Biochemist: The target is an anti-sigma-factor antagonist from Anaeromyxobacter: MLHLRLEHRNGALVVTPLAARLDAESAVELRTLIAGQAVGRRRVVVSLEHVATMDGSALAALISILKSMDPGAELRLARASPSVRALLARTRLDALFPTFDDEAAALGG

The starting antibody Fv, numbered sequentially along each chain, is: VH: EVQLVESGGGLVQPGGSLRLSCAASGFTLSNSSIHWVRQAPGKGLEWVAGISLIYGLPYYADSVKGRFTISADTSKNTAYLQMNSLRAEDTAVYYCARDAYDLWQGLEYWGQGTLVTVSS VL: DIQMTQSPSSLSASVGDRVTITCRASQDVSIFLAWYQQKPGKAPKLLISWADDLVSGVPSRFSGSGSGTDFTLTISSLQPEDFATYYCQQSLGESDTFGQGTKVEIK

Structural biologist: Every structure here, and every gain, loss or lack of change in stability, is computed rather than measured.

Biochemist: With H: and L: marking the heavy and light chains, and target residues unprefixed, what do H:Tyr55Phe, H:Gln105His and L:Ser30Asn do?

Structural biologist: They are predicted to destabilize the complex greatly. In the starting design, our baseline, H:Tyr55 lies against Arg85, Leu88, Ala89 and Asp94 and hydrogen-bonds to Thr99. H:Gln105 grazes Thr91 and Arg92, and L:Ser30 rests on Gly56. The variant cannot be placed reliably, so contacts don't explain the loss.

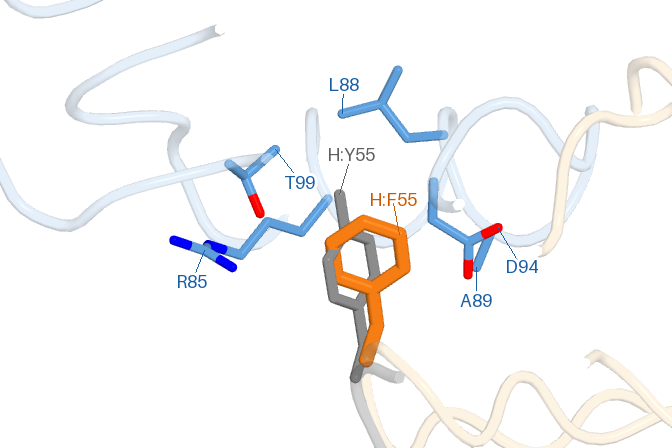
H:Tyr55Phe is overlaid on the baseline pose near Arg85, Asp94 and Thr99, with the old side chain gray, the new one orange and target residues blue. Here and below, any dashes link polar atoms that lie close in one sampled model; the discussion ignores those that don't recur across predictions.

Biochemist: What about H:Ser52Asn, L:Ser30Thr and L:Phe32Asn?

Structural biologist: Strong destabilization is predicted, again without a dependable structure. In the baseline, H:Ser52 hydrogen-bonds to Asp94, and L:Phe32 sits among Gly56, Leu59, Ile63, Thr91 and Leu93. A small polar asparagine probably suits that largely hydrophobic patch poorly, though its effect isn't isolated.

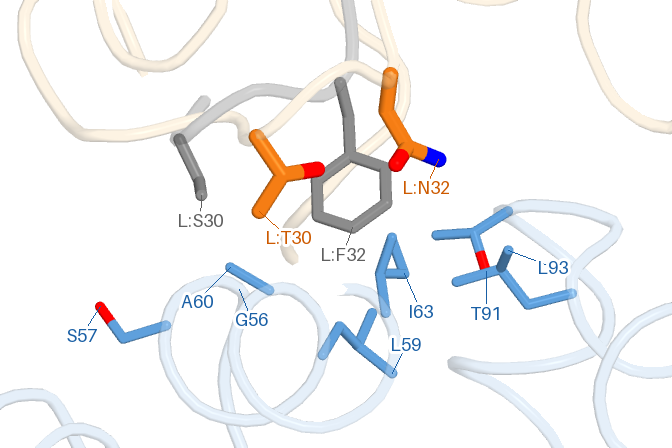
L:Phe32Asn and L:Ser30Thr are shown with Gly56, Leu59, Ile63 and Leu93.

Biochemist: And H:Asp99Asn, H:Gln105Asn and L:Ser30Asn?

Structural biologist: This variant is predicted to stabilize the complex and becomes the baseline. In CDR-H3, H:Asn99 gives up the salt bridge to Arg92 but stays against it, while H:Asn105 contacts Arg92 and hydrogen-bonds to the Thr91 backbone. In CDR-L1, L:Asn30 keeps Gly56 and adds a hydrogen bond to Ser57. The new bonds may outweigh the lost charge pair.

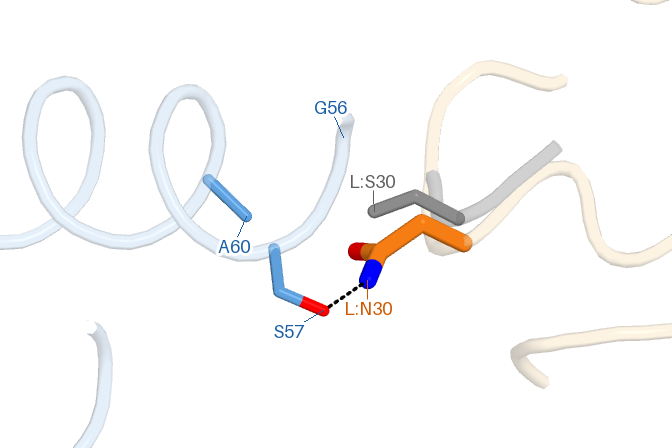
L:Ser30Asn is shown beside Gly56, Ser57 and Ala60.

Biochemist: How do H:Tyr55Phe, H:Asp102Gly and L:Asp52Ser fare?

Structural biologist: They are predicted to stabilize the complex, and all carry forward. H:Phe55, in CDR-H2, loses the hydrogen bond to Thr99 but now packs against it and Leu88, as well as Arg85, Ala89 and Asp94. H:102 only brushes Leu96 either way, and L:52 has no lasting contact. Closer ring packing or less negative charge could help, but H:Tyr55Phe was also in the first variant, so it guarantees nothing.

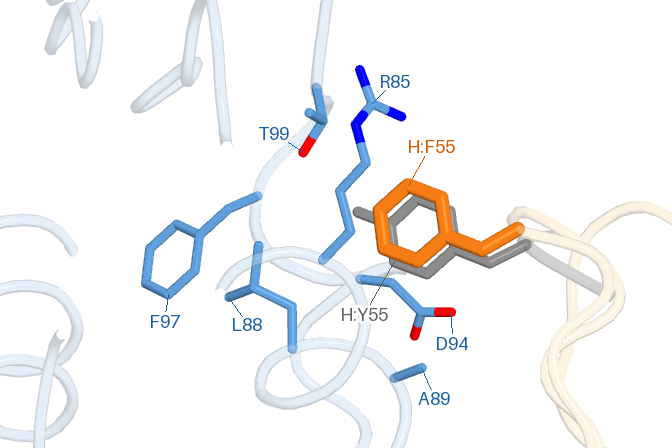
H:Tyr55Phe is shown among Arg85, Leu88, Ala89, Asp94 and Thr99.

Biochemist: What follows from H:Ile54Pro, H:Leu103Glu and L:Asn30Ser?

Structural biologist: The complex is predicted to be much less stable. Proline keeps the Asp94 contact of H:Ile54 but loses Ala95. H:Leu103 lay against Leu66, whereas glutamate merely skims Leu96, and a charge probably fits badly beside those leucines. L:Ser30 settles on Gly56, which asparagine only grazes in this baseline.

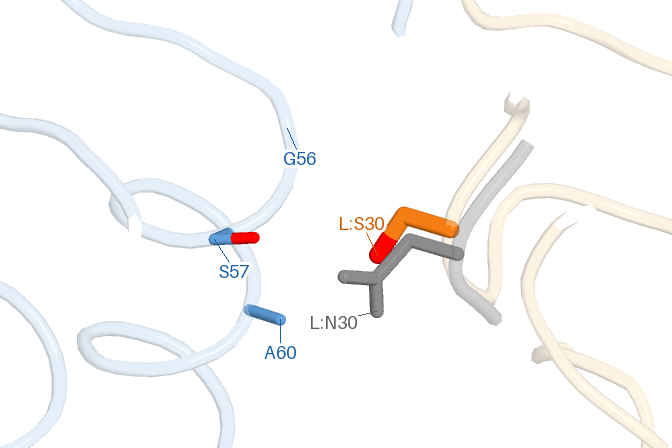
L:Asn30Ser appears with Gly56, Ser57 and Ala60.

Biochemist: Suppose we take H:Phe55Tyr, L:Leu92Gln and L:Glu94Met?

Structural biologist: That is predicted to destabilize the complex severely. Besides restoring the ring hydroxyl, it alters CDR-L3, where L:Leu92 touches Gly56 and bonds through its backbone to Arg90, and L:Glu94 lightly meets Arg90. No trustworthy arrangement emerges, leaving the cause open.

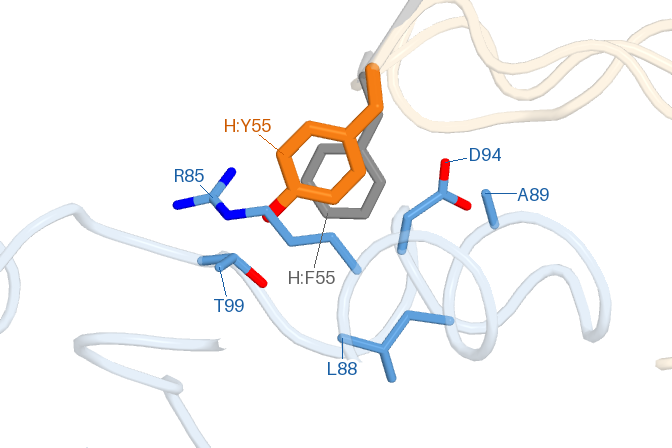
H:Phe55Tyr is superimposed on the baseline pose beside Arg85, Leu88 and Thr99.

Biochemist: What of H:Leu29Ile, H:Asn99Asp and H:Asn105Phe?

Structural biologist: A large destabilization is predicted. H:Leu29 has no persistent target contact, but in the baseline H:Asn99 hydrogen-bonds to Arg92 and H:Asn105 to the Thr91 backbone. A phenylalanine side chain cannot make that bond and might crowd the site, although the variant's placement is too uncertain to tell.

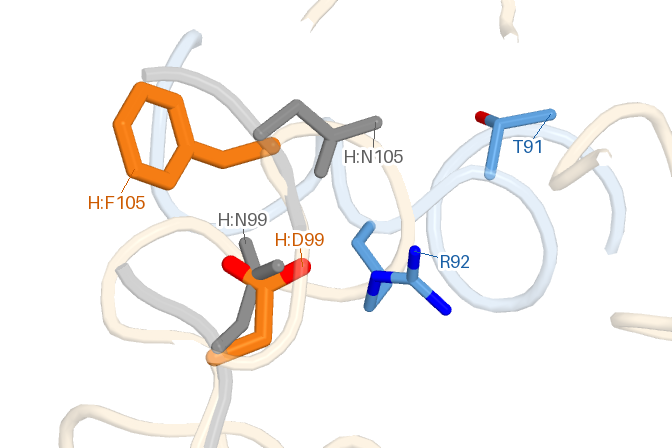
H:Asn105Phe and H:Asn99Asp are laid onto the baseline pose near Thr91 and Arg92.

Biochemist: And H:Asn31Gly, H:Trp104Val and H:Glu108Gly?

Structural biologist: Together they are predicted to stabilize the complex, giving a new baseline. H:Asn31 only brushed Ala95, and none of the new residues steadily touches the target. Nearby, H:Leu103 gains Lys67 and Leu96, while packing of H:Tyr59 on Ala89 and H:Asn99 on Arg92 is lost. The substituted residues' contacts don't explain the gain; CDR-H3 may settle differently.

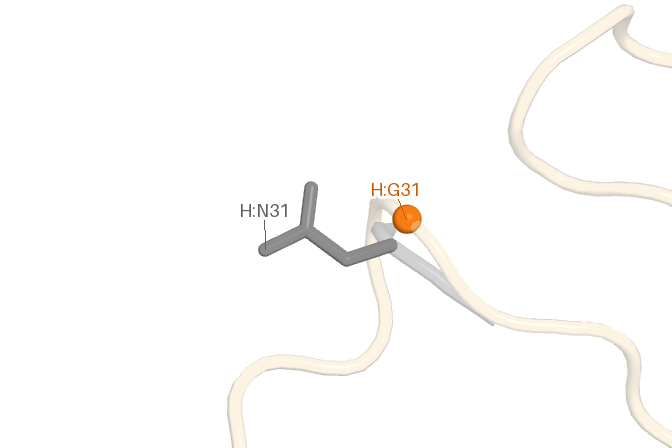
H:Asn31Gly is shown with no target residue close enough to draw.

Biochemist: What happens with H:Ser52Met, H:Phe55Leu and L:Gly93Leu?

Structural biologist: They are predicted to destabilize the complex sharply. Methionine loses the serine's hydrogen bond to Asp94. H:Leu55 reaches only Ala89, where the ring covered Arg85, Leu88, Asp94 and Thr99, and neighbouring H:Ile54 and H:Leu57 lose contacts too. L:Leu93 retains the backbone bond to Arg90, so the damage seems centred on CDR-H2.

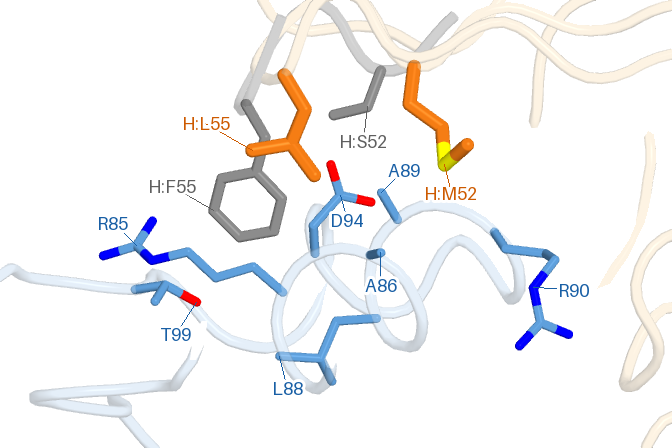
H:Phe55Leu and H:Ser52Met are shown with Arg85, Leu88, Ala89 and Asp94.

Biochemist: How about H:Asn99Asp, H:Asn105Leu and L:Ser52Asp?

Structural biologist: The prediction is that they destabilize the complex. H:Asp99 regains its salt bridge to Arg92, H:105 skims Thr91 and Arg92 before and after, and L:52 still has no steady partner. Elsewhere, H:Ser52 loses Ala89 and L:Trp50 loses Lys67. Restoring the salt bridge is apparently not enough to offset the other changes.

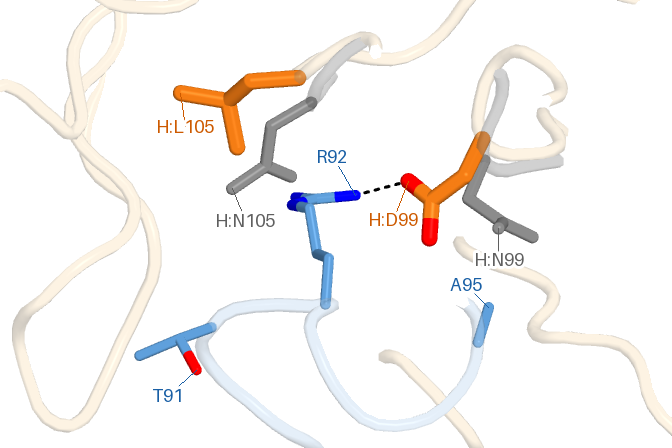
H:Asn99Asp and H:Asn105Leu appear beside Thr91, Arg92 and Ala95.

Biochemist: And H:Asn99Asp with H:Leu103Glu and L:Asn30Ser?

Structural biologist: This combination is predicted to destabilize the complex greatly. H:Glu103 abandons the leucine's contacts with Leu66, Lys67 and Leu96, and L:Ser30 lacks the hydrogen bond to Ser57. H:Asp99 meets Arg92 without a salt bridge. Both variants with H:Glu103 fare very poorly, suggesting a need for a nonpolar residue there, though both also carry L:Ser30.

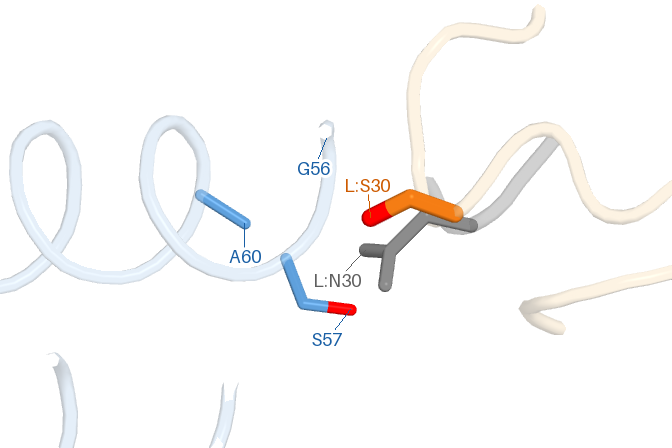
L:Asn30Ser is drawn next to Gly56, Ser57 and Ala60.

Biochemist: What do H:Ser52Gln, H:Phe55Tyr and L:Asp53Gly give?

Structural biologist: They give a large predicted destabilization, with no reliable pose to inspect. Glycine cannot keep the salt bridge from L:Asp53 in CDR-L2 to Lys67, and glutamine may be too long for the serine's place by Ala89 and Asp94.

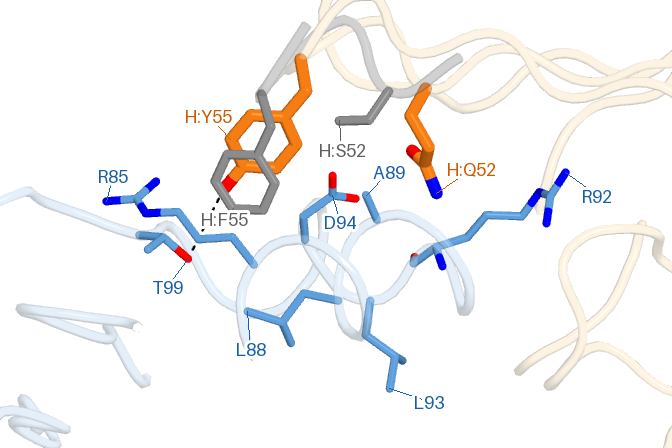
H:Phe55Tyr and H:Ser52Gln are overlaid on the baseline pose near Ala89, Asp94 and Thr99.

Biochemist: Where do H:Phe55Gln, L:Ser91Tyr and L:Glu94Trp lead?

Structural biologist: They are predicted to destabilize the complex. H:Gln55 hydrogen-bonds to Asp94 and the Arg85 backbone but loses Leu88 and Thr99. L:Tyr91 presses on Arg92, which serine only grazed, while L:Trp94 has less contact with Arg90 than glutamate had. The added polar bonds may not repay the lost packing.

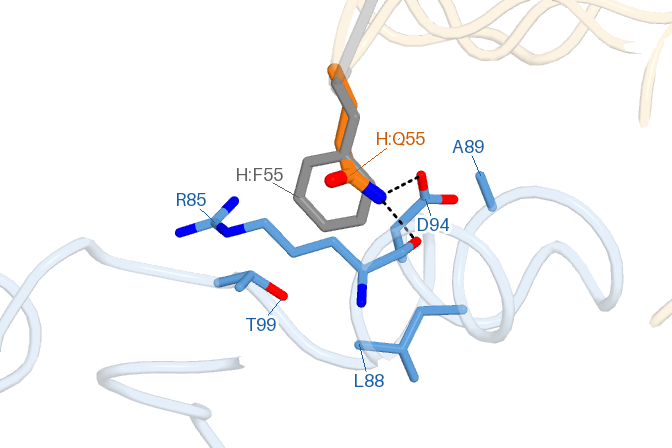
H:Phe55Gln is shown with Arg85, Leu88, Asp94 and Thr99.

Biochemist: What about H:Leu107Gln, L:Asn30Ser and L:Leu92Gly?

Structural biologist: Destabilization is predicted here too. H:107 loses Arg92, L:30 loses its bond to Ser57, and L:92 leaves Gly56. Gains elsewhere, including a hydrogen bond from H:Ser33 to Asp94, seem insufficient to replace them.

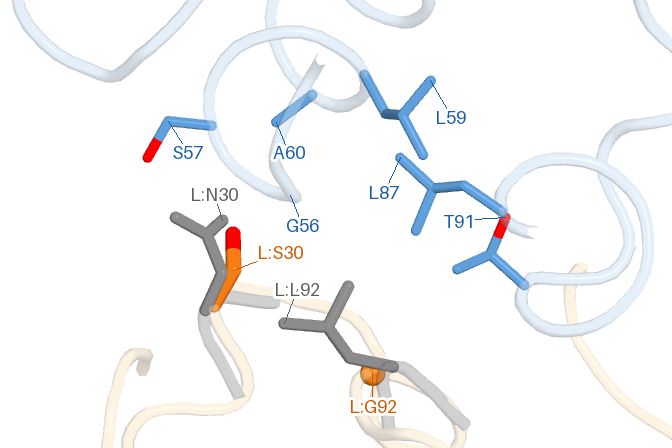
L:Asn30Ser and L:Leu92Gly appear near Gly56, Ser57, Ala60 and Thr91.

Biochemist: And H:Phe55Tyr, H:Gly102Leu and L:Ser91Thr?

Structural biologist: They are predicted to destabilize the complex strongly. H:Tyr55 recovers its hydrogen bond to Thr99 and touches Ala89, but loses Leu88. H:Leu102 now rests on Leu96, L:Trp50 shifts from Leu96 to Leu93, and L:Thr91 meets Arg92. The leucine may displace the tryptophan, but the contacts don't clearly explain so large a loss.

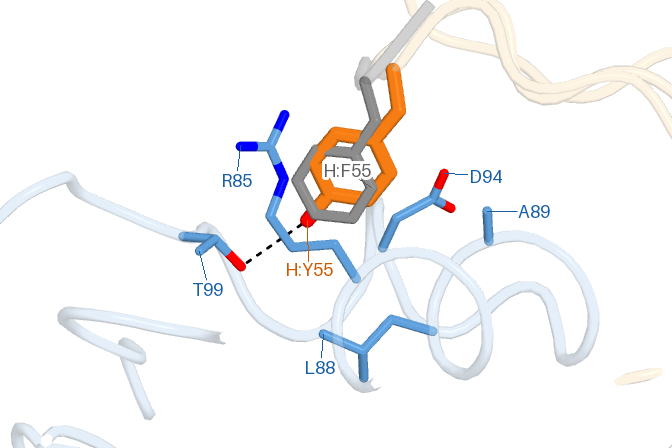
H:Phe55Tyr is drawn among Arg85, Leu88, Ala89, Asp94 and Thr99.

Biochemist: Which design comes out best overall?

Structural biologist: The current baseline, predicted to form a far more stable complex than the start. It carries H:Asn31Gly, H:Tyr55Phe, H:Asp99Asn, H:Asp102Gly, H:Trp104Val, H:Gln105Asn, H:Glu108Gly, L:Ser30Asn and L:Asp52Ser, and its interface is modelled with confidence: VH: EVQLVESGGGLVQPGGSLRLSCAASGFTLSGSSIHWVRQAPGKGLEWVAGISLIFGLPYYADSVKGRFTISADTSKNTAYLQMNSLRAEDTAVYYCARNAYGLVNGLGYWGQGTLVTVSS VL: DIQMTQSPSSLSASVGDRVTITCRASQDVNIFLAWYQQKPGKAPKLLISWASDLVSGVPSRFSGSGSGTDFTLTISSLQPEDFATYYCQQSLGESDTFGQGTKVEIK

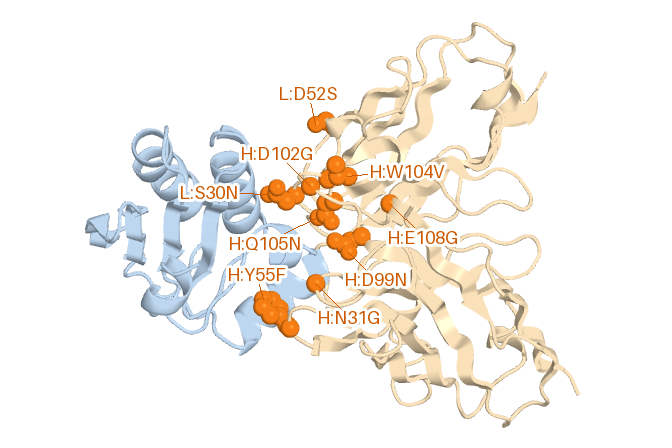
The whole final complex is shown with the target pale blue, the binder pale orange and side chains that differ from the start as orange spheres.

Biochemist: So what does this target want from a binder?

Structural biologist: The substitutions came in groups, so individual preferences are inferences. The predictions favor aromatic and aliphatic side chains against the target's helices: L:Phe32 on Leu59, Ile63 and Leu93, L:Trp50 on Ile63 and Leu96, H:Leu103 on Leu66 and Leu96, H:Ile54 on Asp94 and Ala95, and H:Phe55 on Arg85 and Leu88.

Around these, they favor compact polar residues, with H:Ser52 bonding to Asp94 and L:Asn30 to Ser57, and an acidic L:Asp53 opposite Lys67. Arg90 meets H:Tyr59 and CDR-L3. Arg92, in a loop, is held by H:His35, H:Leu107 and a salt bridge from L:Asp96, and designs with neutral asparagines nearby at H:99 and H:105 fare best.

The predictions argue against enlarging H:Ser52, putting glutamate at H:103, making L:32 polar or replacing H:Phe55 once it is in place. An extra hydrogen bond or salt bridge does not appear worth a loss of packing.